# Nanobody mutations against a YhaV family toxin

The target was a YhaV family toxin from a type II toxin-antitoxin system of a Microbacteriaceae bacterium, possibly one domain of the full protein.

Target sequence: MSSKDWFLLGHYEFLTQLEKYREANREVKQKIGADSIHTKQAQRLKALTLAVWTKIPSNPSNSEFRLGNALGKEHTHWFRDKFLQQYRVFFRYSTKSEIIAYGWVNDEESLRDYGSKTDAYLVFRKMLESGRVPNDWDELIAESKRLS

The site combined strand residues (Phe7, Leu9, Ile99, Ser144 to Arg146), helical residues (Tyr12, Leu15, Ile141 to Glu143) and Ser97 in a loop. The binder was a 126-residue nanobody, numbered sequentially along its chain.

Starting nanobody: QVQLQESGGGLVQAGGSLRLSCAASERTFSKYDVGWFRQGPGKEREFAAAIAAAPPLTYYADSVKGRFTISRDNDKNTVYLQMNSLKPDDTAVYYCAAVKEVFIRLLLLPETYNYWGQGTQVTVSS

This is the structural model for those sequences.
Amino acid sequence: MSSKDWFLLGHYEFLTQLEKYREANREVKQKIGADSIHTKQAQRLKALTLAVWTKIPSNPSNSEFRLGNALGKEHTHWFRDKFLQQYRVFFRYSTKSEIIAYGWVNDEESLRDYGSKTDAYLVFRKMLESGRVPNDWDELIAESKRLS
Amino acid sequence: QVQLQESGGGLVQAGGSLRLSCAASERTFSKYDVGWFRQGPGKEREFAAAIAAAPPLTYYADSVKGRFTISRDNDKNTVYLQMNSLKPDDTAVYYCAAVKEVFIRLLLLPETYNYWGQGTQVTVSS
Repeated sequence: MSSKDWFLLGHYEFLTQLEKYREANREVKQKIGADSIHTKQAQRLKALTLAVWTKIPSNPSNSEFRLGNALGKEHTHWFRDKFLQQYRVFFRYSTKSEIIAYGWVNDEESLRDYGSKTDAYLVFRKMLESGRVPNDWDELIAESKRLS
Repeated sequence: QVQLQESGGGLVQAGGSLRLSCAASERTFSKYDVGWFRQGPGKEREFAAAIAAAPPLTYYADSVKGRFTISRDNDKNTVYLQMNSLKPDDTAVYYCAAVKEVFIRLLLLPETYNYWGQGTQVTVSS
């Protein structure tokens, strides 16, 4: 069990998705009040929040986060956590700089779905290939800011 | 809400060294990203160096890389710019500036910063 404190950064693309999750949760809470805690929107925000601020920082090197070649041979330093069956949050970390950087998380438009053109792994791989999420560490960090 | 005060400027011969300080009035200064900018005679204000709050990453303009070192002492609410191997072209008014919660790439741009010091003159004689 790691006791190491990590600096948590989010790339612009991850932050865009995090806000989408938060907005969806606020909308259901506005509509149905306290019962919103049982909605899909509330449950996925809770699961993402736990992964990002608790589970991954407790041990980012855990073998359960390893992807192998799922994003292609040139992208093997990316990791991910799985939540609620079809959701994936992608990250990298550097022990030297003590940073965990979150690159992206899928949503309803890109659920994990084997063979689908919108499958979460395919979508993220295309983002890396196009440079929308930089594969280079220094570029990734430059396009990121501290999570709040 | 943050007041910044630079110090440590002065006259120095080429090849010499100076250390600039940027002291803050705010105890939460450790949460701010800090940049040093300089403005030479008749020139636009230009980026020299920056240090992020967390992680404490450092960045330098190409013209000063290897000669200038930015550091911070959060216990003293102070950021330092150590300037070595000074050249006449380094002559300028040096300003410190602060911002928080921005993307790291934006630290190179003076427009990013919300709080500015009054500046300290550095003059390098040949």

In the starting model, Ala54, Pro55 and Pro56 of the binder's CDR2 loop gathered around target Phe7, while CDR3 residues Phe103, Ile104 and Arg105 lay along target residues 142 to 145. All structures were predicted, and every binding outcome was computed from their interfaces rather than measured. Each mutant was built from and compared with the reference, the best design up to that point.

## Phe103Met

Phe103Met was predicted to bind much more weakly. The binder's phenyl ring had sat against target Tyr12, Leu15 and Glu143 to Lys145, whereas the methionine mutant could not be placed reliably. Methionine is hydrophobic too, but a flexible chain may be a poor substitute for a flat, rigid ring here.

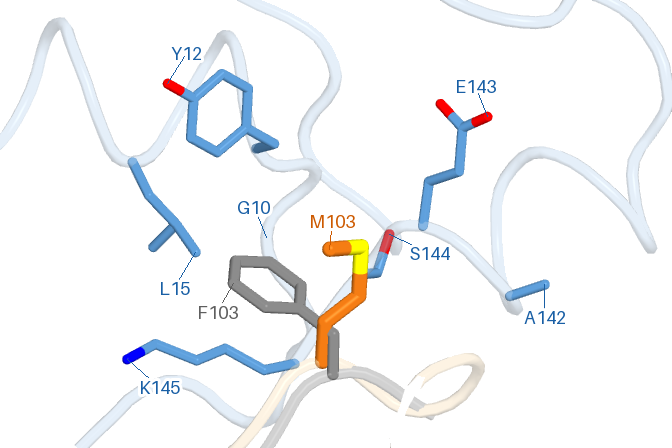
Phe103Met near target Tyr12, Leu15 and Glu143 to Lys145, with the old side chain gray, the new one orange and target residues blue. These views use one predicted model apiece and draw its polar contacts as dashes; the text counts only contacts that most of the models share.

## Ala54Pro + Val102Thr + Asn114Glu

With Ala54Pro + Val102Thr + Asn114Glu, computed binding went down sharply. Pro54 still met target Phe7, Thr102 grazed Ser144 and Lys145 as valine had, and CDR3 position 114 still had no lasting contact. The contacts therefore explained neither the loss nor which mutation caused it.

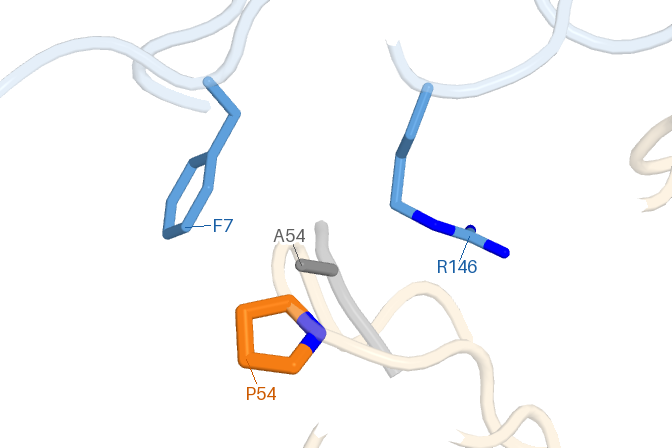
Ala54Pro beside target Phe7 and Arg146.

## Pro55Trp + Val102Leu + Ile104Trp

Pro55Trp + Val102Leu + Ile104Trp underperformed badly in silico and gave no dependable complex. Pro55 had rested on target Phe7, Leu9 and Ile99, while Ile104 had touched Ala142 and formed a backbone hydrogen bond with Ser144. The tryptophans may have crowded these close approaches, though their effects could not be separated from each other or from that of Leu102.

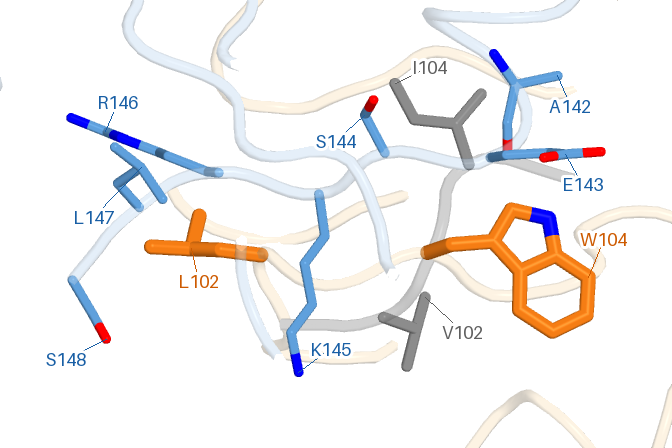
Ile104Trp and Val102Leu, overlaid on the reference pose, beside target Ala142 to Ser148.

## Glu101Gln

Glu101Gln left computed binding about the same and was not kept. In CDR3, Glu101 had only brushed target Lys145, and glutamine made similarly faint contact with Lys145, Arg146 and Ser148. The negative charge apparently added little, despite these basic neighbors.

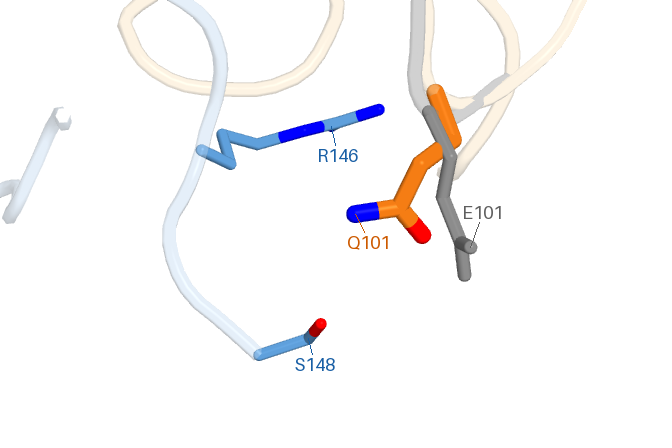
Glu101Gln near target Arg146 and Ser148.

## Arg105Ser

Arg105Ser was predicted to bind worse. Serine preserved the contact and backbone hydrogen bond with target Ala142, and even added another hydrogen bond to that residue's backbone. Arginine's positive charge may have suited the nearby target Glu139 and Glu143 better, although the reference showed no salt bridge from this position.

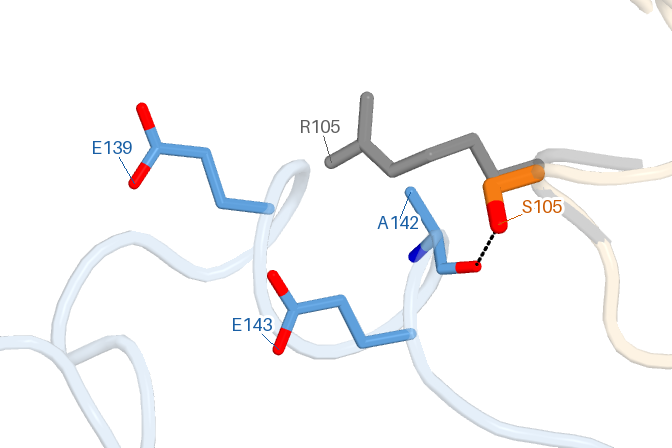
Arg105Ser with target Glu139, Ala142 and Glu143.

## Ala54Val + Phe103Val + Arg105Lys

Computed binding fell steeply for Ala54Val + Phe103Val + Arg105Lys, and its placement became uncertain. All three original residues had contacted the target. Lysine conserved the charge at 105, but valine added bulk beside target Phe7 and removed the ring facing Tyr12 and Leu15. The missing ring was a plausible cause, though not an isolated one.

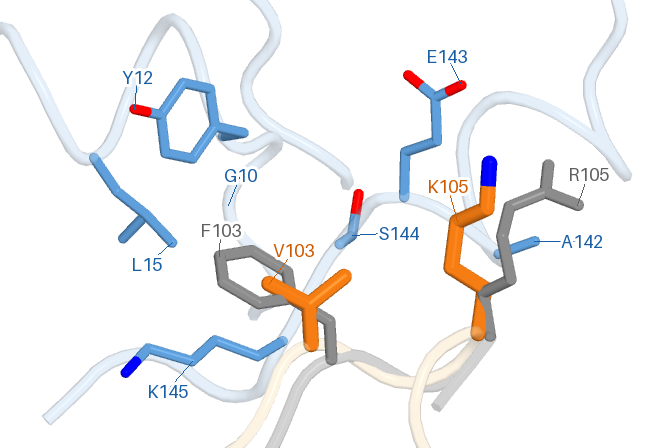
Phe103Val and Arg105Lys near target Tyr12, Leu15 and Ala142 to Lys145.

## Pro56Val + Glu101Asp + Phe103Trp

Pro56Val + Glu101Asp + Phe103Trp underperformed in silico. Trp103 reached the same target residues as phenylalanine, suggesting room for a larger ring, and Asp101 remained peripheral. CDR2 rearranged its contacts: position 56 traded target Phe7 for Ser97, Pro55 lost Ile99, and Ala53 and Leu57 gained Arg146 and Ile141, respectively. No single mutation could be blamed.

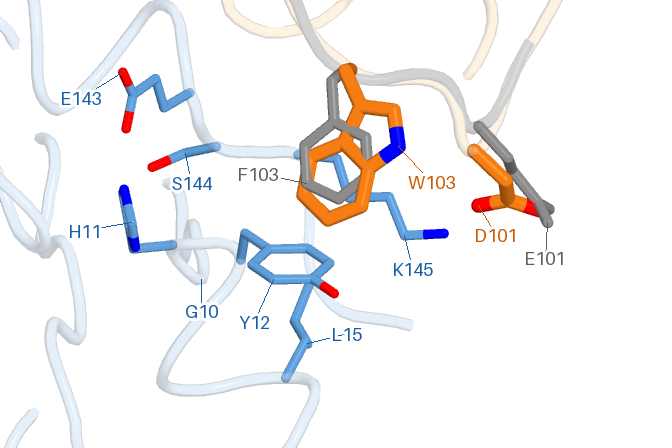
Phe103Trp and Glu101Asp near target Tyr12, Leu15 and Glu143 to Lys145.

## Pro56Tyr + Glu101Leu

Pro56Tyr + Glu101Leu was predicted to bind far worse, with no trustworthy binding arrangement. Tyrosine replaced a compact, backbone-restraining residue against target Phe7, and leucine put a nonpolar group near target Lys145. Either change could have been unfavorable.

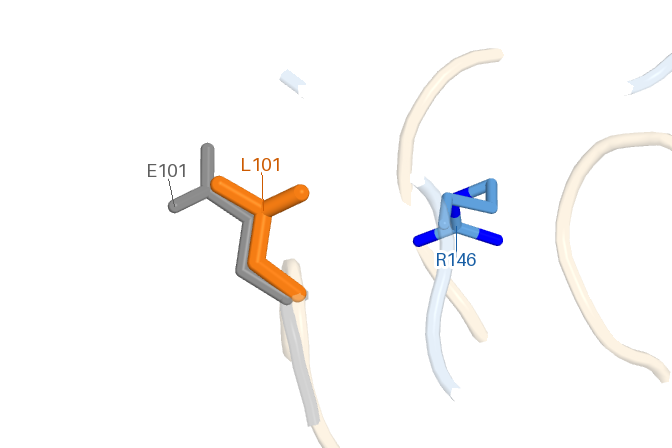
Glu101Leu near target Arg146.

## Leu57Ile

Leu57Ile lowered computed binding. Both side chains at this CDR2 position only skimmed target Ile99 and Ile141, so the contacts offered no explanation. Isoleucine branches closer to the backbone, which may have suited the loop less well.

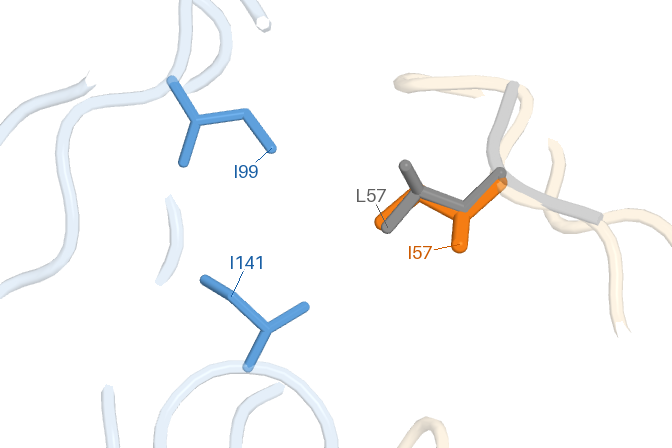
Leu57Ile beside target Ile99 and Ile141.

## Arg105Asp

Arg105Asp was predicted to bind much more weakly. Arginine had been hydrogen-bonded through its backbone to target Ala142, but the mutant had no reliable placement. Repulsion from target Glu139 and Glu143 would fit the pattern, since reversing the charge cost more than removing it with serine.

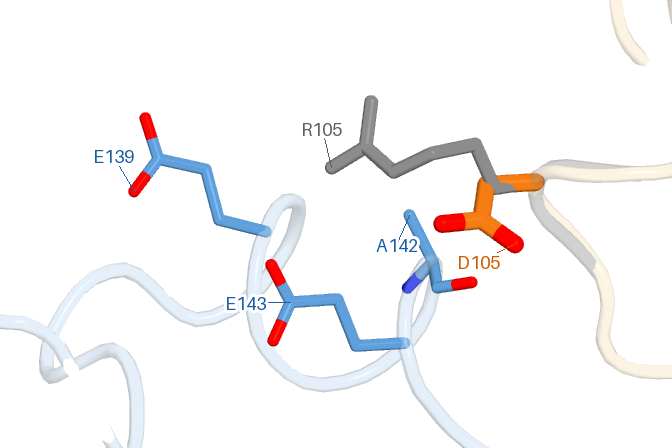
Arg105Asp with target Glu139, Ala142 and Glu143.

## Phe103Asn

With Phe103Asn, computed binding dropped heavily and the model lost its well-defined pose. A small polar amide was probably unable to cover target Tyr12 and Leu15 as the ring had, and would be costly to bury there.

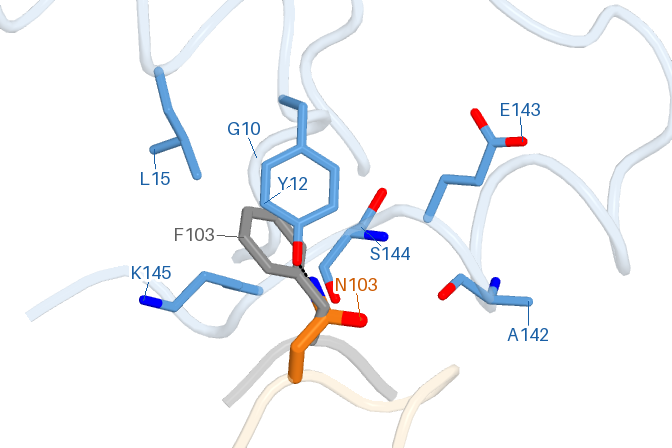
Phe103Asn near target Tyr12, Leu15 and Glu143 to Lys145.

## Ala54Gly

Ala54Gly was predicted to bind more tightly and became the reference. Alanine had pressed against target Phe7, while glycine only brushed Phe7 and Arg146. In the new model, the backbone of neighboring Ala53 hydrogen-bonded to target Arg146. Losing the methyl group, or gaining backbone freedom, may have let CDR2 settle more comfortably.

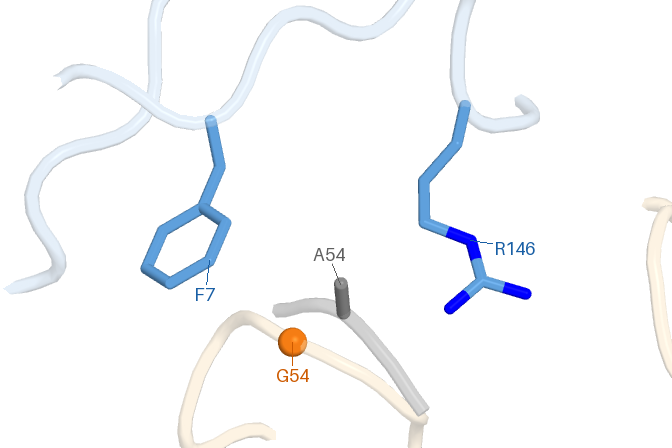
Ala54Gly beside target Phe7 and Arg146.

## Ala53Tyr + Glu101Asp + Phe103Asp

Ala53Tyr + Glu101Asp + Phe103Asp fell far below the Gly54 reference in silico and could not be positioned with confidence. Asp103 put a negative charge where the ring had met target Leu15 and Glu143, a likely mismatch. The bulk of Tyr53 beside target Arg146, or the shorter acid at 101, could also have contributed.

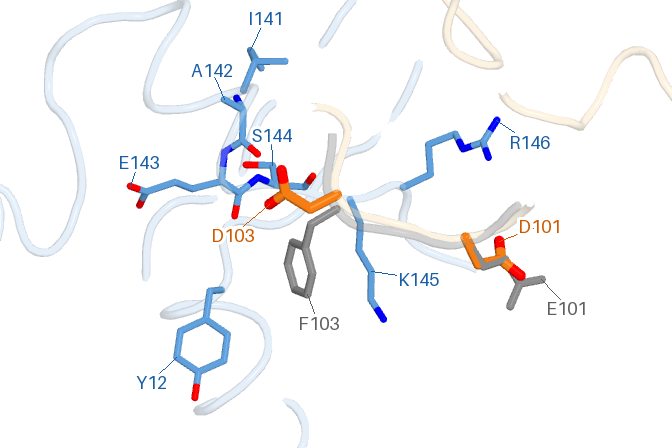
Phe103Asp and Glu101Asp, overlaid on the reference pose, near target Tyr12 and Ile141 to Arg146.

## Tyr32Met + Asp33Ile + Ala53Asn

Tyr32Met + Asp33Ile + Ala53Asn was predicted to bind far worse. Neither CDR1 position had a persistent target contact before or after. Asn53 lay against target Arg146 without the earlier backbone hydrogen bond, and Pro55 lost target Ile99. These changes suggested a disturbed CDR2, whether directly or through CDR1.

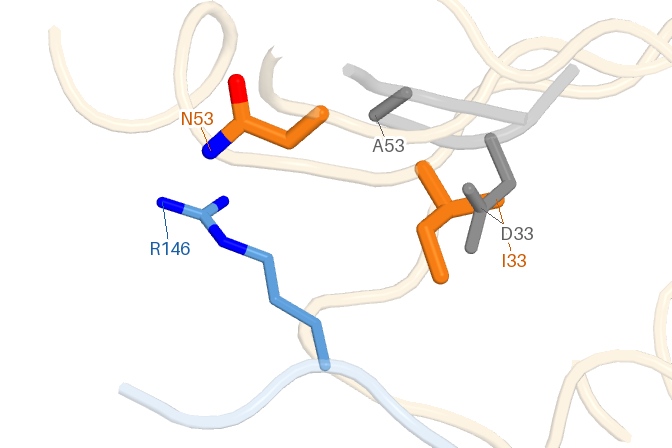
Ala53Asn and Asp33Ile with target Arg146.

## Phe103Ile

Phe103Ile sent computed binding down. Isoleucine kept contact with target Glu143 to Lys145 but no longer reached Tyr12 or Leu15. A new salt bridge between binder Arg105 and target Glu139 did not make up the difference. Hydrophobicity alone seemed insufficient without the ring's shape and reach.

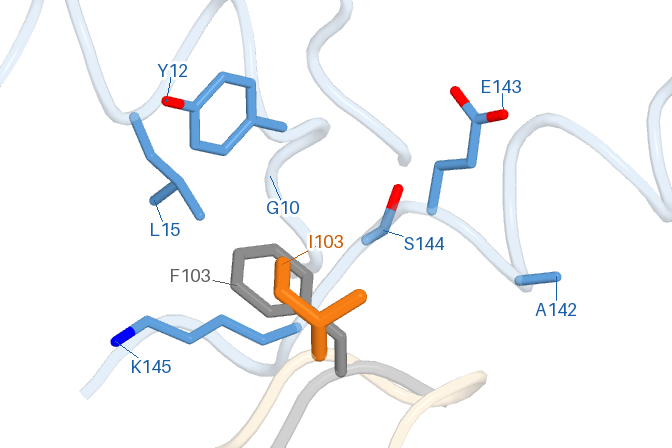
Phe103Ile near target Tyr12, Leu15 and Glu143 to Lys145.

## Asp33Asn + Leu109Gln

Asp33Asn + Leu109Gln outperformed the reference in silico, and both mutations were carried forward. Neither position, in CDR1 and CDR3 respectively, held a stable target contact in either model. An indirect effect on the loops was possible, but the contacts did not account for the gain.

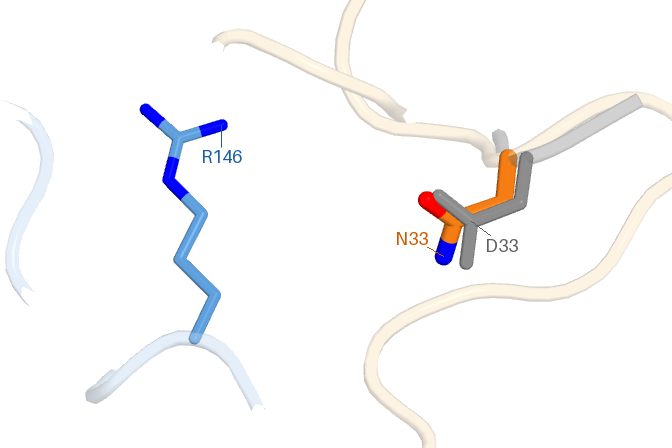
Asp33Asn with target Arg146.

## Ala52Pro + Ala53Ser + Glu101Asp

Ala52Pro + Ala53Ser + Glu101Asp was predicted to bind better and became the reference. Position 52 stayed clear of the target, Ser53 gave up the backbone hydrogen bond to target Arg146, and position 101 shifted its faint contact from Arg146 to Lys145. Ile104 also lost a contact with target Ile141. The contacts thus did not explain the improvement. Proline may have stiffened CDR2 usefully, but it was never tested alone.

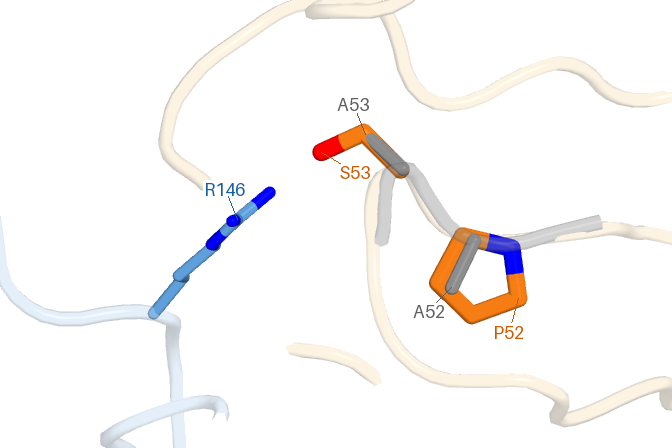
Ala53Ser and Ala52Pro with target Arg146.

## Gly54Tyr + Pro56Leu + Asp101Gly

For Gly54Tyr + Pro56Leu + Asp101Gly, computed binding went down a long way. Tyr54 lay against target Phe7, Leu9 and Arg146, Leu56 added Glu98 to the existing Ser97 contact, and Gly101 still grazed Lys145. The broader contact brought no net benefit, perhaps because replacing glycine and proline altered the CDR2 turn.

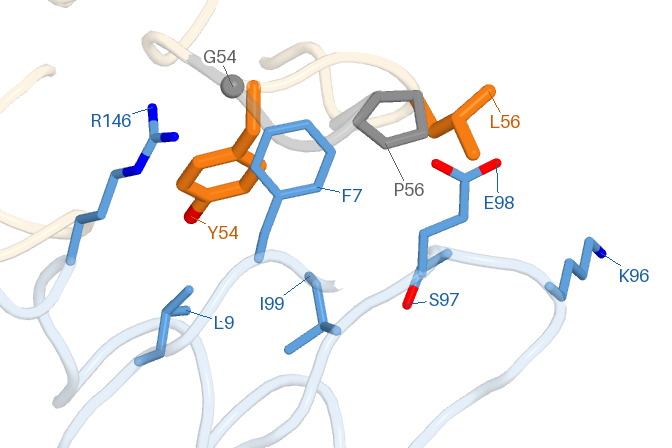
Gly54Tyr and Pro56Leu near target Phe7, Leu9, Ser97 to Ile99 and Arg146.

## The resulting design

The best design overall carried Asp33Asn + Ala52Pro + Ala53Ser + Ala54Gly + Glu101Asp + Leu109Gln. It was predicted to bind far better than the start, with a confidently modelled interface.

Final nanobody: QVQLQESGGGLVQAGGSLRLSCAASERTFSKYNVGWFRQGPGKEREFAAAIPSGPPLTYYADSVKGRFTISRDNDKNTVYLQMNSLKPDDTAVYYCAAVKDVFIRLLLQPETYNYWGQGTQVTVSS

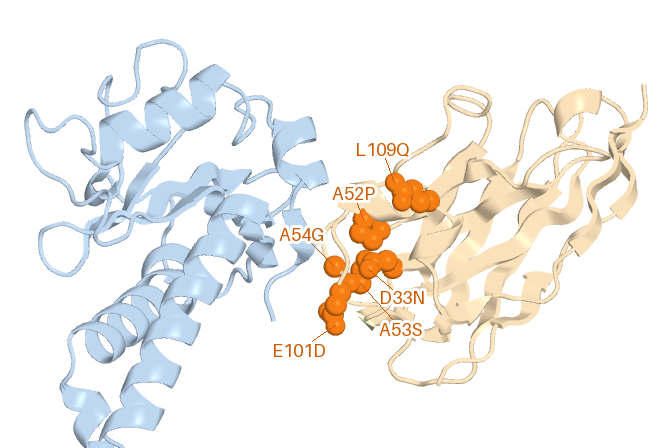
The whole final complex, with the target pale blue, the binder pale orange and side chains that differ from the start as orange spheres.

## What the predictions favored at this site

CDR3 positions 103 to 105 formed the core of the interface. The predictions favored phenylalanine at binder position 103, spanning target Tyr12, Leu15 and Glu143 to Lys145. Methionine, isoleucine and asparagine each lowered computed binding on their own, and tryptophan kept the contacts but appeared only in a combination that fared worse. Binder Ile104 and Arg105 made backbone hydrogen bonds to target Ser144 and Ala142. Arginine was preferred to serine and especially aspartate at 105, and it finished in a salt bridge with target Glu143.

In CDR2, the predictions favored a compact turn: glycine at 54, Pro55 against target Phe7 and Ile99, Pro56 against Ser97, and leucine rather than isoleucine at 57, against Ile99. Only Ala54Gly was shown to help by itself, as the other retained mutations arrived in groups. Position 101 was peripheral and tolerated a neutral amide.

The models argued against removing the ring at 103 or placing an acid at 105. Large side chains at 53 to 56 or at 104 also looked unfavorable, although that evidence came only from combined mutations. Extra contacts alone were a poor guide to predicted binding.